The target is nicotinamide-nucleotide amidohydrolase PncC, or possibly one domain of it. The site is a β-strand and the helices beside it, and the binder is an 81-residue minibinder. Every structure and binding outcome described here comes from computational prediction rather than measurement.

Target sequence: MDEAECLGELLQARGWRLAVAESCTGGLLGHLITEIPGSSAYFLGGVLVYADAMKQRLLGVRAESLQRWGAVSAQVALEMASGVQVLTGAEIGMGITGIAGPGGGTALKPVGLTYIALAAPGERRVWRQLWSGDRAANKASSARAALRYACAYLSGVSPTSGSASAASG

Starting binder: NEEVIVLEMEVEPVDEENVKEVASKLYDIFKDDVEALAEAGILDGPSKVNAIEELGKKIKRFQEKFSEDESLLSLRIIEKR

The two are predicted to dock like this:
Amino acid sequence: MDEAECLGELLQARGWRLAVAESCTGGLLGHLITEIPGSSAYFLGGVLVYADAMKQRLLGVRAESLQRWGAVSAQVALEMASGVQVLTGAEIGMGITGIAGPGGGTALKPVGLTYIALAAPGERRVWRQLWSGDRAANKASSARAALRYACAYLSGVSPTSGSASAASG
Amino acid sequence: NEEVIVLEMEVEPVDEENVKEVASKLYDIFKDDVEALAEAGILDGPSKVNAIEELGKKIKRFQEKFSEDESLLSLRIIEKR
């Protein structure tokens, strides 16, 4: 099953709606969601906040977070997700910020670095990924990972790792 | 009145030659993320301390019992309030 189709089914089962805040993905996450016929029943929309000033102005991302940790950080991704959740009234807000390349990376924050955040009632999640593709591949990987993570969250299934059961509690 | 915060991170390929370096990198990255959340007020002081303690235990286990197939490492934080 396509992750975007799965996400829509899971959201509708809960009666929940989704909004997204995109930076490096440039609108691709929203595009993938709206490719599903009937997605207006659960997808409220979102914002493209490419410049840091727009993250502040539209989503209330704190200047201190941007200055201290940079736009590509766990904290800014969470603030974007929470910000779009509040802005739209959606039960789920998602934020994506990263470095798609080919430039823009540093030794500490290399090209391909991406933070994906989800804000939901009573829970917030942040995923850090380091993609190894070119610009287009990294943007696609980021948007598709956001879909997978939202589906996993709504299904109650943690992404698989060697120590996933030990991670709880 | 509980909030769950989960930090998850893609783990680069590991072997016996690089596992110490990878573990050290993972610790630093998670610790920075936990500190950023605390500075923003998302975690209170006790939650930050507990998260860093749990992080240390999790990184130690990763270093001691790594698998070349592991691709994600997660840190779950319970915030009360």

At the start, V4, V6 and E8 in the binder's first strand form backbone hydrogen bonds along target G122, R124, V126 and R128. The binder's first helix lies against target W69, A74, Q75 and L78. Each round modifies the running best, initially this starting design.

## Round 1

Q: How does the binder fare with E2->R + I42->V, in its first strand and a loop?

A: It ranks worse, and the pair is dropped. Binder position 2 only grazes the target with either side chain. Binder I42 lightly touches target Q75, L78 and R124, whereas the shorter valine has no lasting contact. The binder shifts, losing its E10 hydrogen bond to target Q129 and its L37 packing against target L78. Either substitution could be responsible.

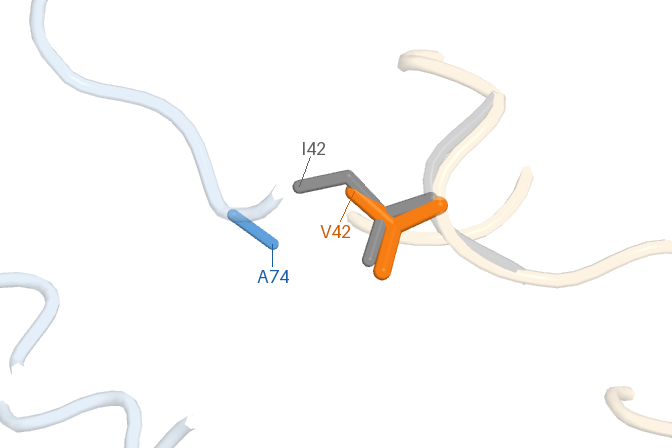
I42->V near target A74, with the old binder laid onto the new pose, the old side chain gray, the new one orange and the target blue. These views use one predicted model apiece and draw its polar contacts as dashes; the description keeps to bonds found in a majority of the models.

## Round 2

Q: What comes of E3->H + L7->W, both in the binder's first strand?

A: The variant ranks worse and is set aside. Binder E3 starts with a salt bridge to target R124, and binder L7 rests on target V126. Histidine removes the negative charge and tryptophan adds bulk, so either might disturb the strand pairing, but the variant cannot be placed reliably on the target.

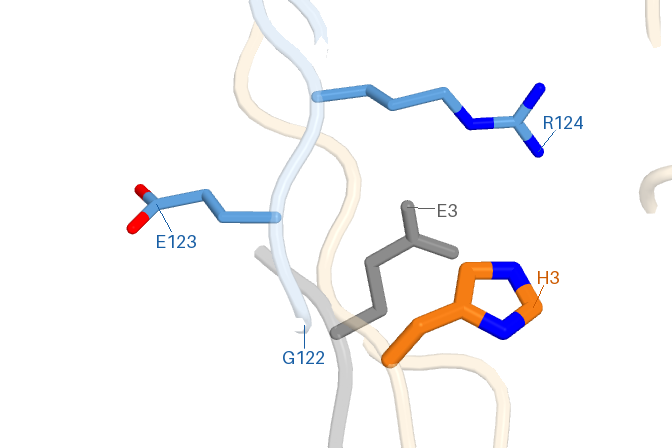
E3->H beside target G122, E123 and R124.

## Round 3

Q: What does L7->F do alone?

A: It also ranks worse, so leucine stays. The predicted placement is uncertain, leaving it unclear whether phenylalanine still meets target V126. Together with the tryptophan variant, this suggests that an aromatic ring fits binder position 7 less well than leucine.

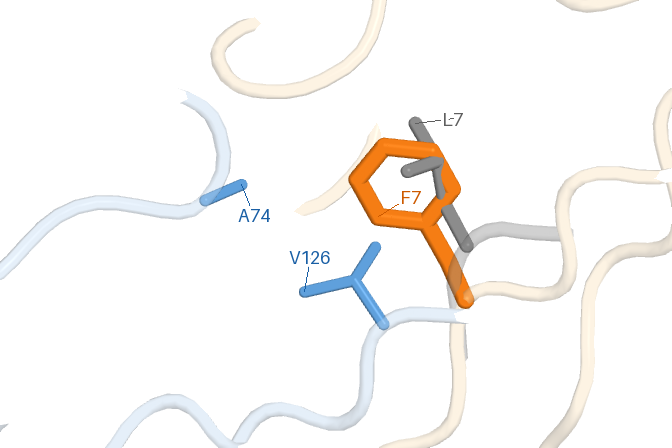
L7->F with target A74 and V126.

## Round 4

Q: Where does L37->I + R76->K, in the binder's first helix and second strand, leave the design?

A: It ranks far worse, and the start remains the running best. There, binder L37 meets target L78, and binder R76 lies near the similarly charged target R125. Lysine keeps that charge, while isoleucine branches close to the backbone and generally suits helices less well. Without a dependable model of the complex, the cause remains open.

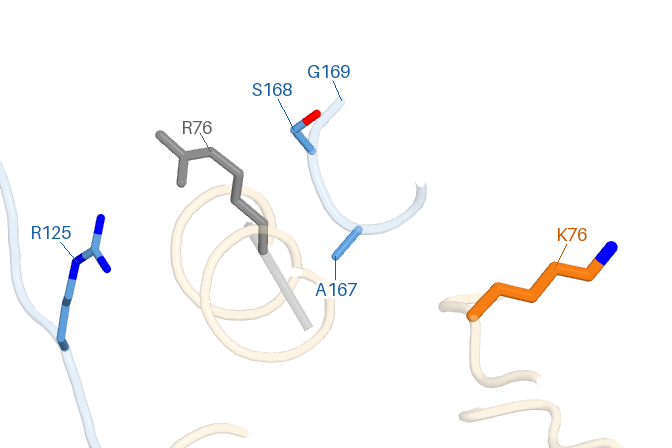
R76->K with target R125, A167, S168 and G169, the variant laid onto the earlier design's pose.

## Round 5

Q: What follows from E8->A + E79->R, one in each binder strand?

A: The design ranks better and becomes the running best. Binder A8 gives up glutamate's hydrogen bond to target W127 but still lies against that residue and keeps the backbone bonds to target V126 and R128. Binder E10 gains a hydrogen bond to target Y149. Binder position 79, previously out of contact, now puts a positive charge near target R124, which would ordinarily be unfavorable. This round cannot separate the two substitutions.

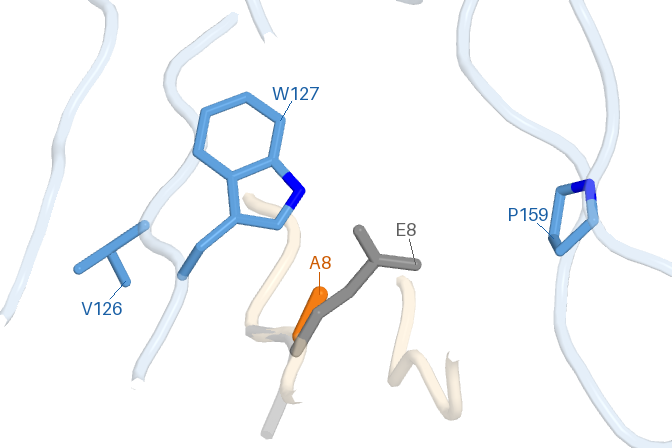
E8->A beside target V126, W127 and P159.

## Round 6

Q: How does the design respond to K65->N, in a binder loop?

A: It ranks far better, and N65 is carried forward. Neither lysine nor asparagine holds a contact with the target. Elsewhere, binder D32 and E39 gain packing and a hydrogen bond, respectively, with target W69, and binder A36 meets target Q75. Binder E10 loses its hydrogen bond to target Q129, and binder L37 leaves target Q75 and L78. The loop may influence how the helix sits, but no direct contact explains the gain.

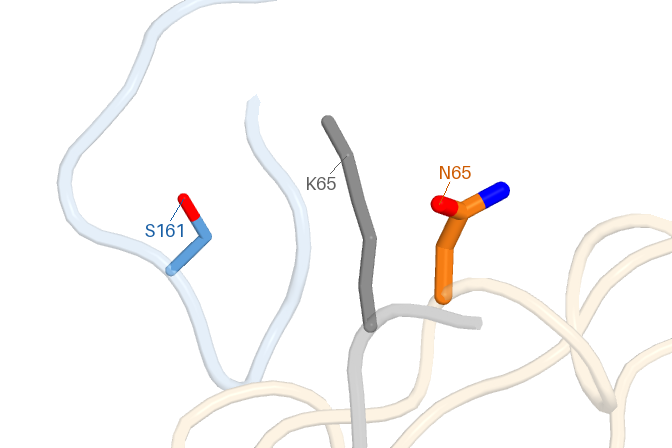
K65->N with target S161.

## Round 7

Q: What is the effect of the loop substitution I42->S?

A: The variant ranks far worse and is discarded. Binder I42 only brushes target Q75 and R124, yet with serine the binder has no reliable placement. Given the earlier valine variant, a sizeable hydrophobic side chain may be needed here, perhaps to support the binder's own fold.

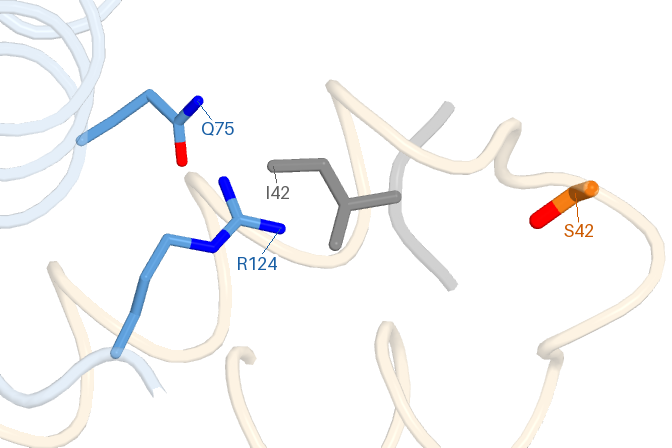
I42->S near target Q75 and R124, the variant laid onto the earlier design's pose.

## Round 8

Q: How does A8->Y, in the binder's first strand, compare with the running best?

A: It ranks far worse, so alanine stays. Tyrosine preserves the backbone bonds and the packing against target W127, adding a hydrogen bond to target R125 and packing against both R125 and P159. Binder E10, however, loses its bond to target Y149. Added contacts do not guarantee stronger predicted binding, and this position seems to prefer a small side chain.

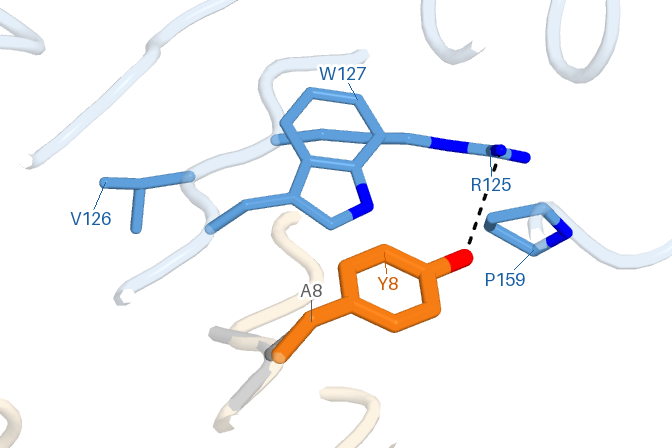
A8->Y among target R125, V126, W127 and P159.

## Round 9

Q: What happens with E39->Q, in the binder's first helix?

A: The result ranks far worse, and glutamate is retained. Binder E39 forms a salt bridge with target R68 and a hydrogen bond to target W69. Glutamine still touches R68 and hydrogen-bonds to it, but the salt bridge and the W69 bond are gone. Since the two side chains are similar in size, the negative charge probably matters.

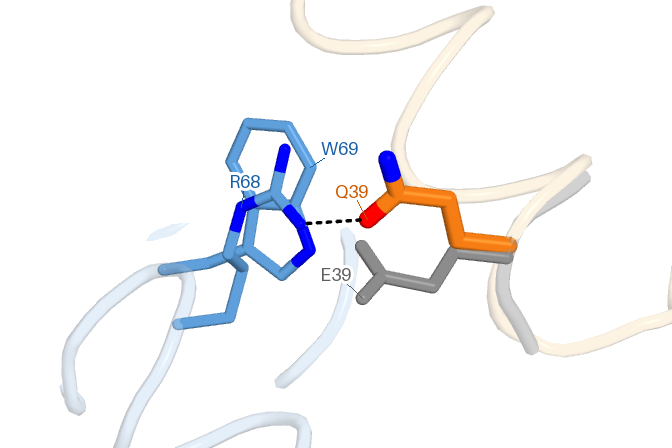
E39->Q beside target R68 and W69.

## Round 10

Q: What if R79->E restores the starting residue in the binder's second strand?

A: The design ranks far worse, so R79 stays. Arginine sits near the positive target R124, while glutamate makes no stable contact, so local charge does not explain the outcome. Binder D32 parts from target W69, and binder A40 replaces A36 against target Q75, hinting at an indirect effect. Arginine helps in this background and may have contributed in round 5.

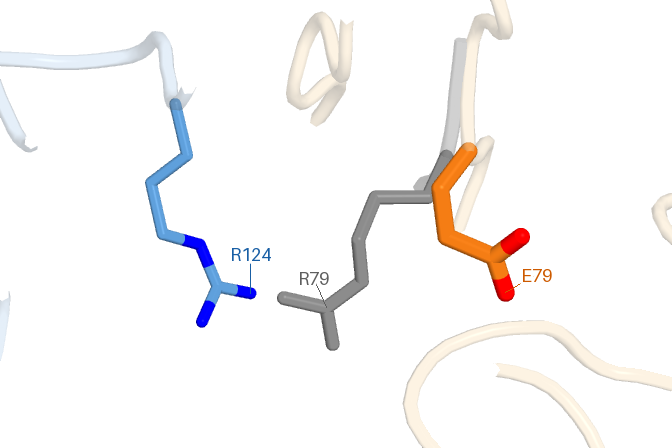
R79->E near target R124.

## Round 11

Q: How does E3->T + L72->R, across the binder's two strands, turn out?

A: It ranks far worse, and neither is kept. Binder E3's salt bridge with target R124 dwindles to a glancing contact. Binder position 72 trades packing against target P159 for a positive charge near target R148. The binder moves, and its V4 and V6 lose backbone bonds to target G122 and R124, respectively. Both substitutions are plausible causes.

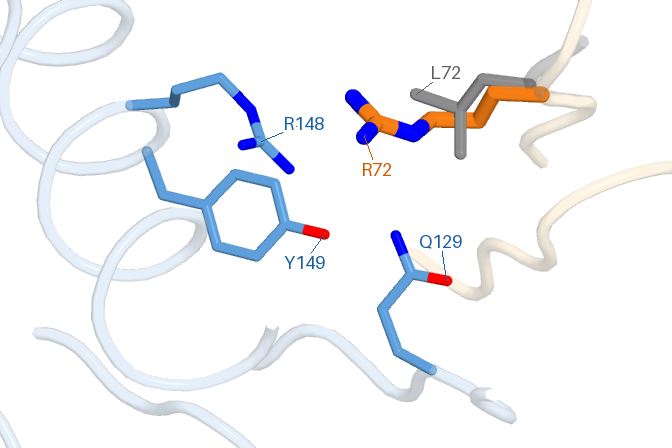
L72->R with target Q129, R148 and Y149, the old binder laid onto the new pose.

## Round 12

Q: What results from D33->E + I78->T, in the binder's first helix and second strand?

A: This pair ranks better and joins the running best. Binder D33 rests against target A74, whereas glutamate, one carbon longer, forms a salt bridge with target R128 and both touches and hydrogen-bonds to target Y115. Binder A36 gains a backbone hydrogen bond to target Q75, though binder E10 loses its bond to target Y149. Position 78 has no lasting target contact either way, so E33 is the likelier contributor, but it is not tested alone.

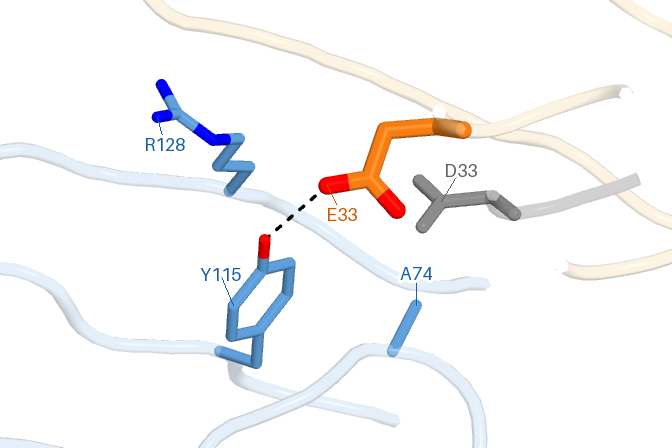
D33->E with target A74, Y115 and R128.

## Round 13

Q: How does the binder do with S71->H + R76->L, in a loop and its second strand?

A: It ranks far worse, leaving the running best unchanged. Histidine loses serine's faint contact with target T160, and position 76 engages the target neither before nor after. Binder A36 and L37 lose interactions with target Q75, as does binder I42 with target L78. Contacts at the substituted positions do little to explain the drop.

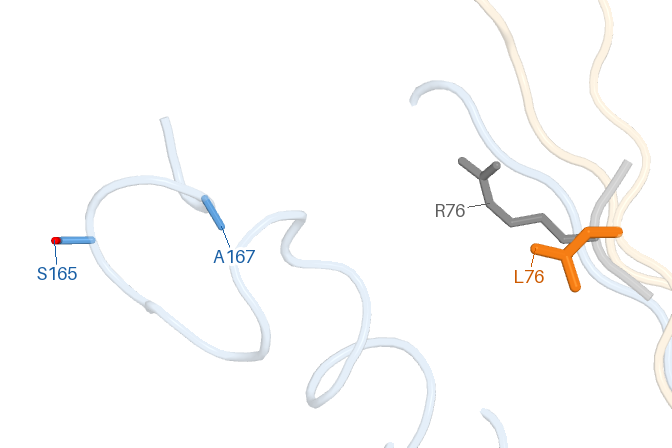
R76->L with target S165 and A167.

## Round 14

Q: What does A8->T + E39->L, in the binder's first strand and first helix, bring?

A: The variant ranks far worse and is dropped. Threonine enlarges the side chain facing target W127, and leucine cannot keep the salt bridge to target R68. Both concerns agree with rounds 8 and 9, although the modelled complex is too uncertain to show new contacts.

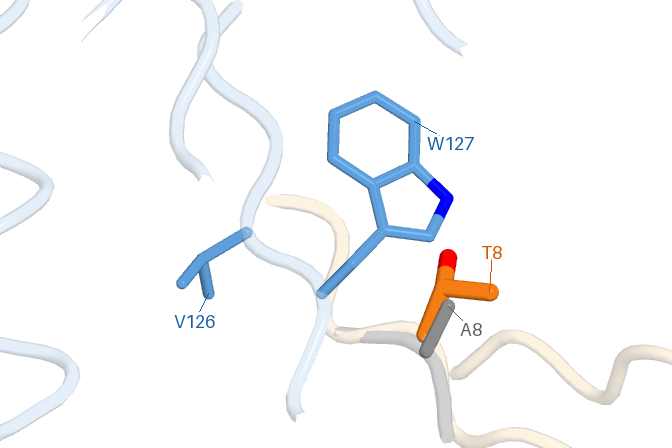
A8->T beside target V126 and W127.

## Round 15

Q: Where does E3->A + L72->K, one in each binder strand, place the design?

A: It ranks far worse, and the running best stands. Alanine cannot supply binder E3's salt bridge to target R124. Lysine introduces a charge where binder L72 nestles against target W127, Y149 and P159. No trustworthy placement emerges and, as in round 11, the two effects cannot be separated.

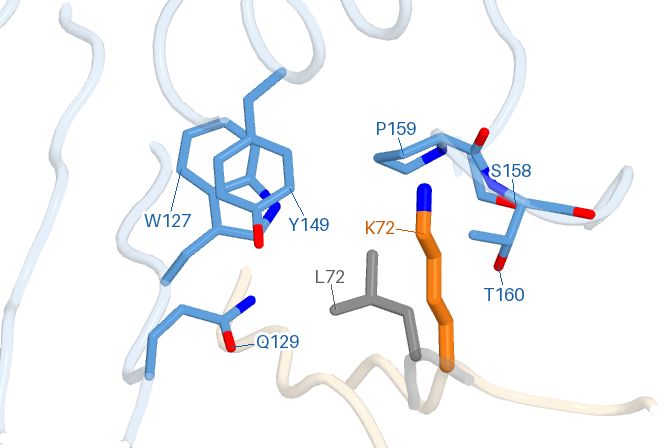
L72->K with target W127, Y149, P159 and nearby residues, the variant laid onto the earlier design's pose.

## The resulting design

The overall best is the round 12 design, carrying E8->A + D33->E + K65->N + I78->T + E79->R. It ranks far better than the start, and its interface is predicted with confidence.

Final binder: NEEVIVLAMEVEPVDEENVKEVASKLYDIFKDEVEALAEAGILDGPSKVNAIEELGKKIKRFQENFSEDESLLSLRITRKR

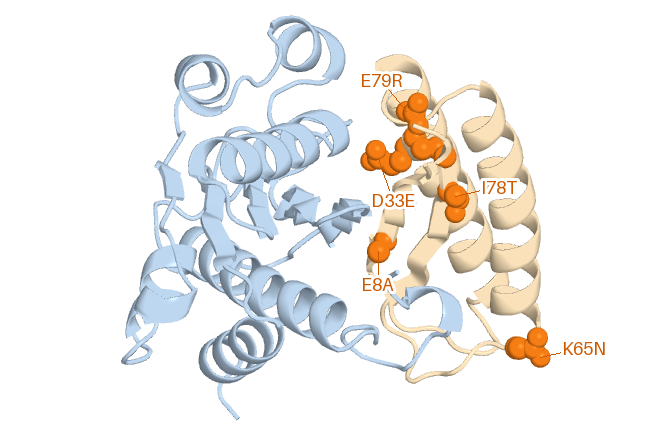
The whole final complex, with the target pale blue, the binder pale orange and side chains that differ from the start as orange spheres.

## What this target wants

The predictions favor a binder strand whose positions 4, 6 and 8 pair through the backbone with target G122, R124, V126 and R128. Small alanine suits position 8, and leucine suits position 7.

They also favor binder glutamates facing target arginines: E3 with R124, E33 with R128 and E39 with R68, of which only E39 is tested alone. Hydrophobic packing completes the interface, with binder A36 and A40 against target W69, binder L37 and I42 against target Q75, and binder L72 against target W127, Y149 and P159. Binder N65 and R79 are favored for reasons their own contacts do not reveal.

The predictions argue against aromatic rings at binder positions 7 and 8, a smaller residue at 42 and a neutral one at 39. On the weaker evidence of paired substitutions, they also discourage removing the acid at 3, placing a positive charge at 72 or replacing R76.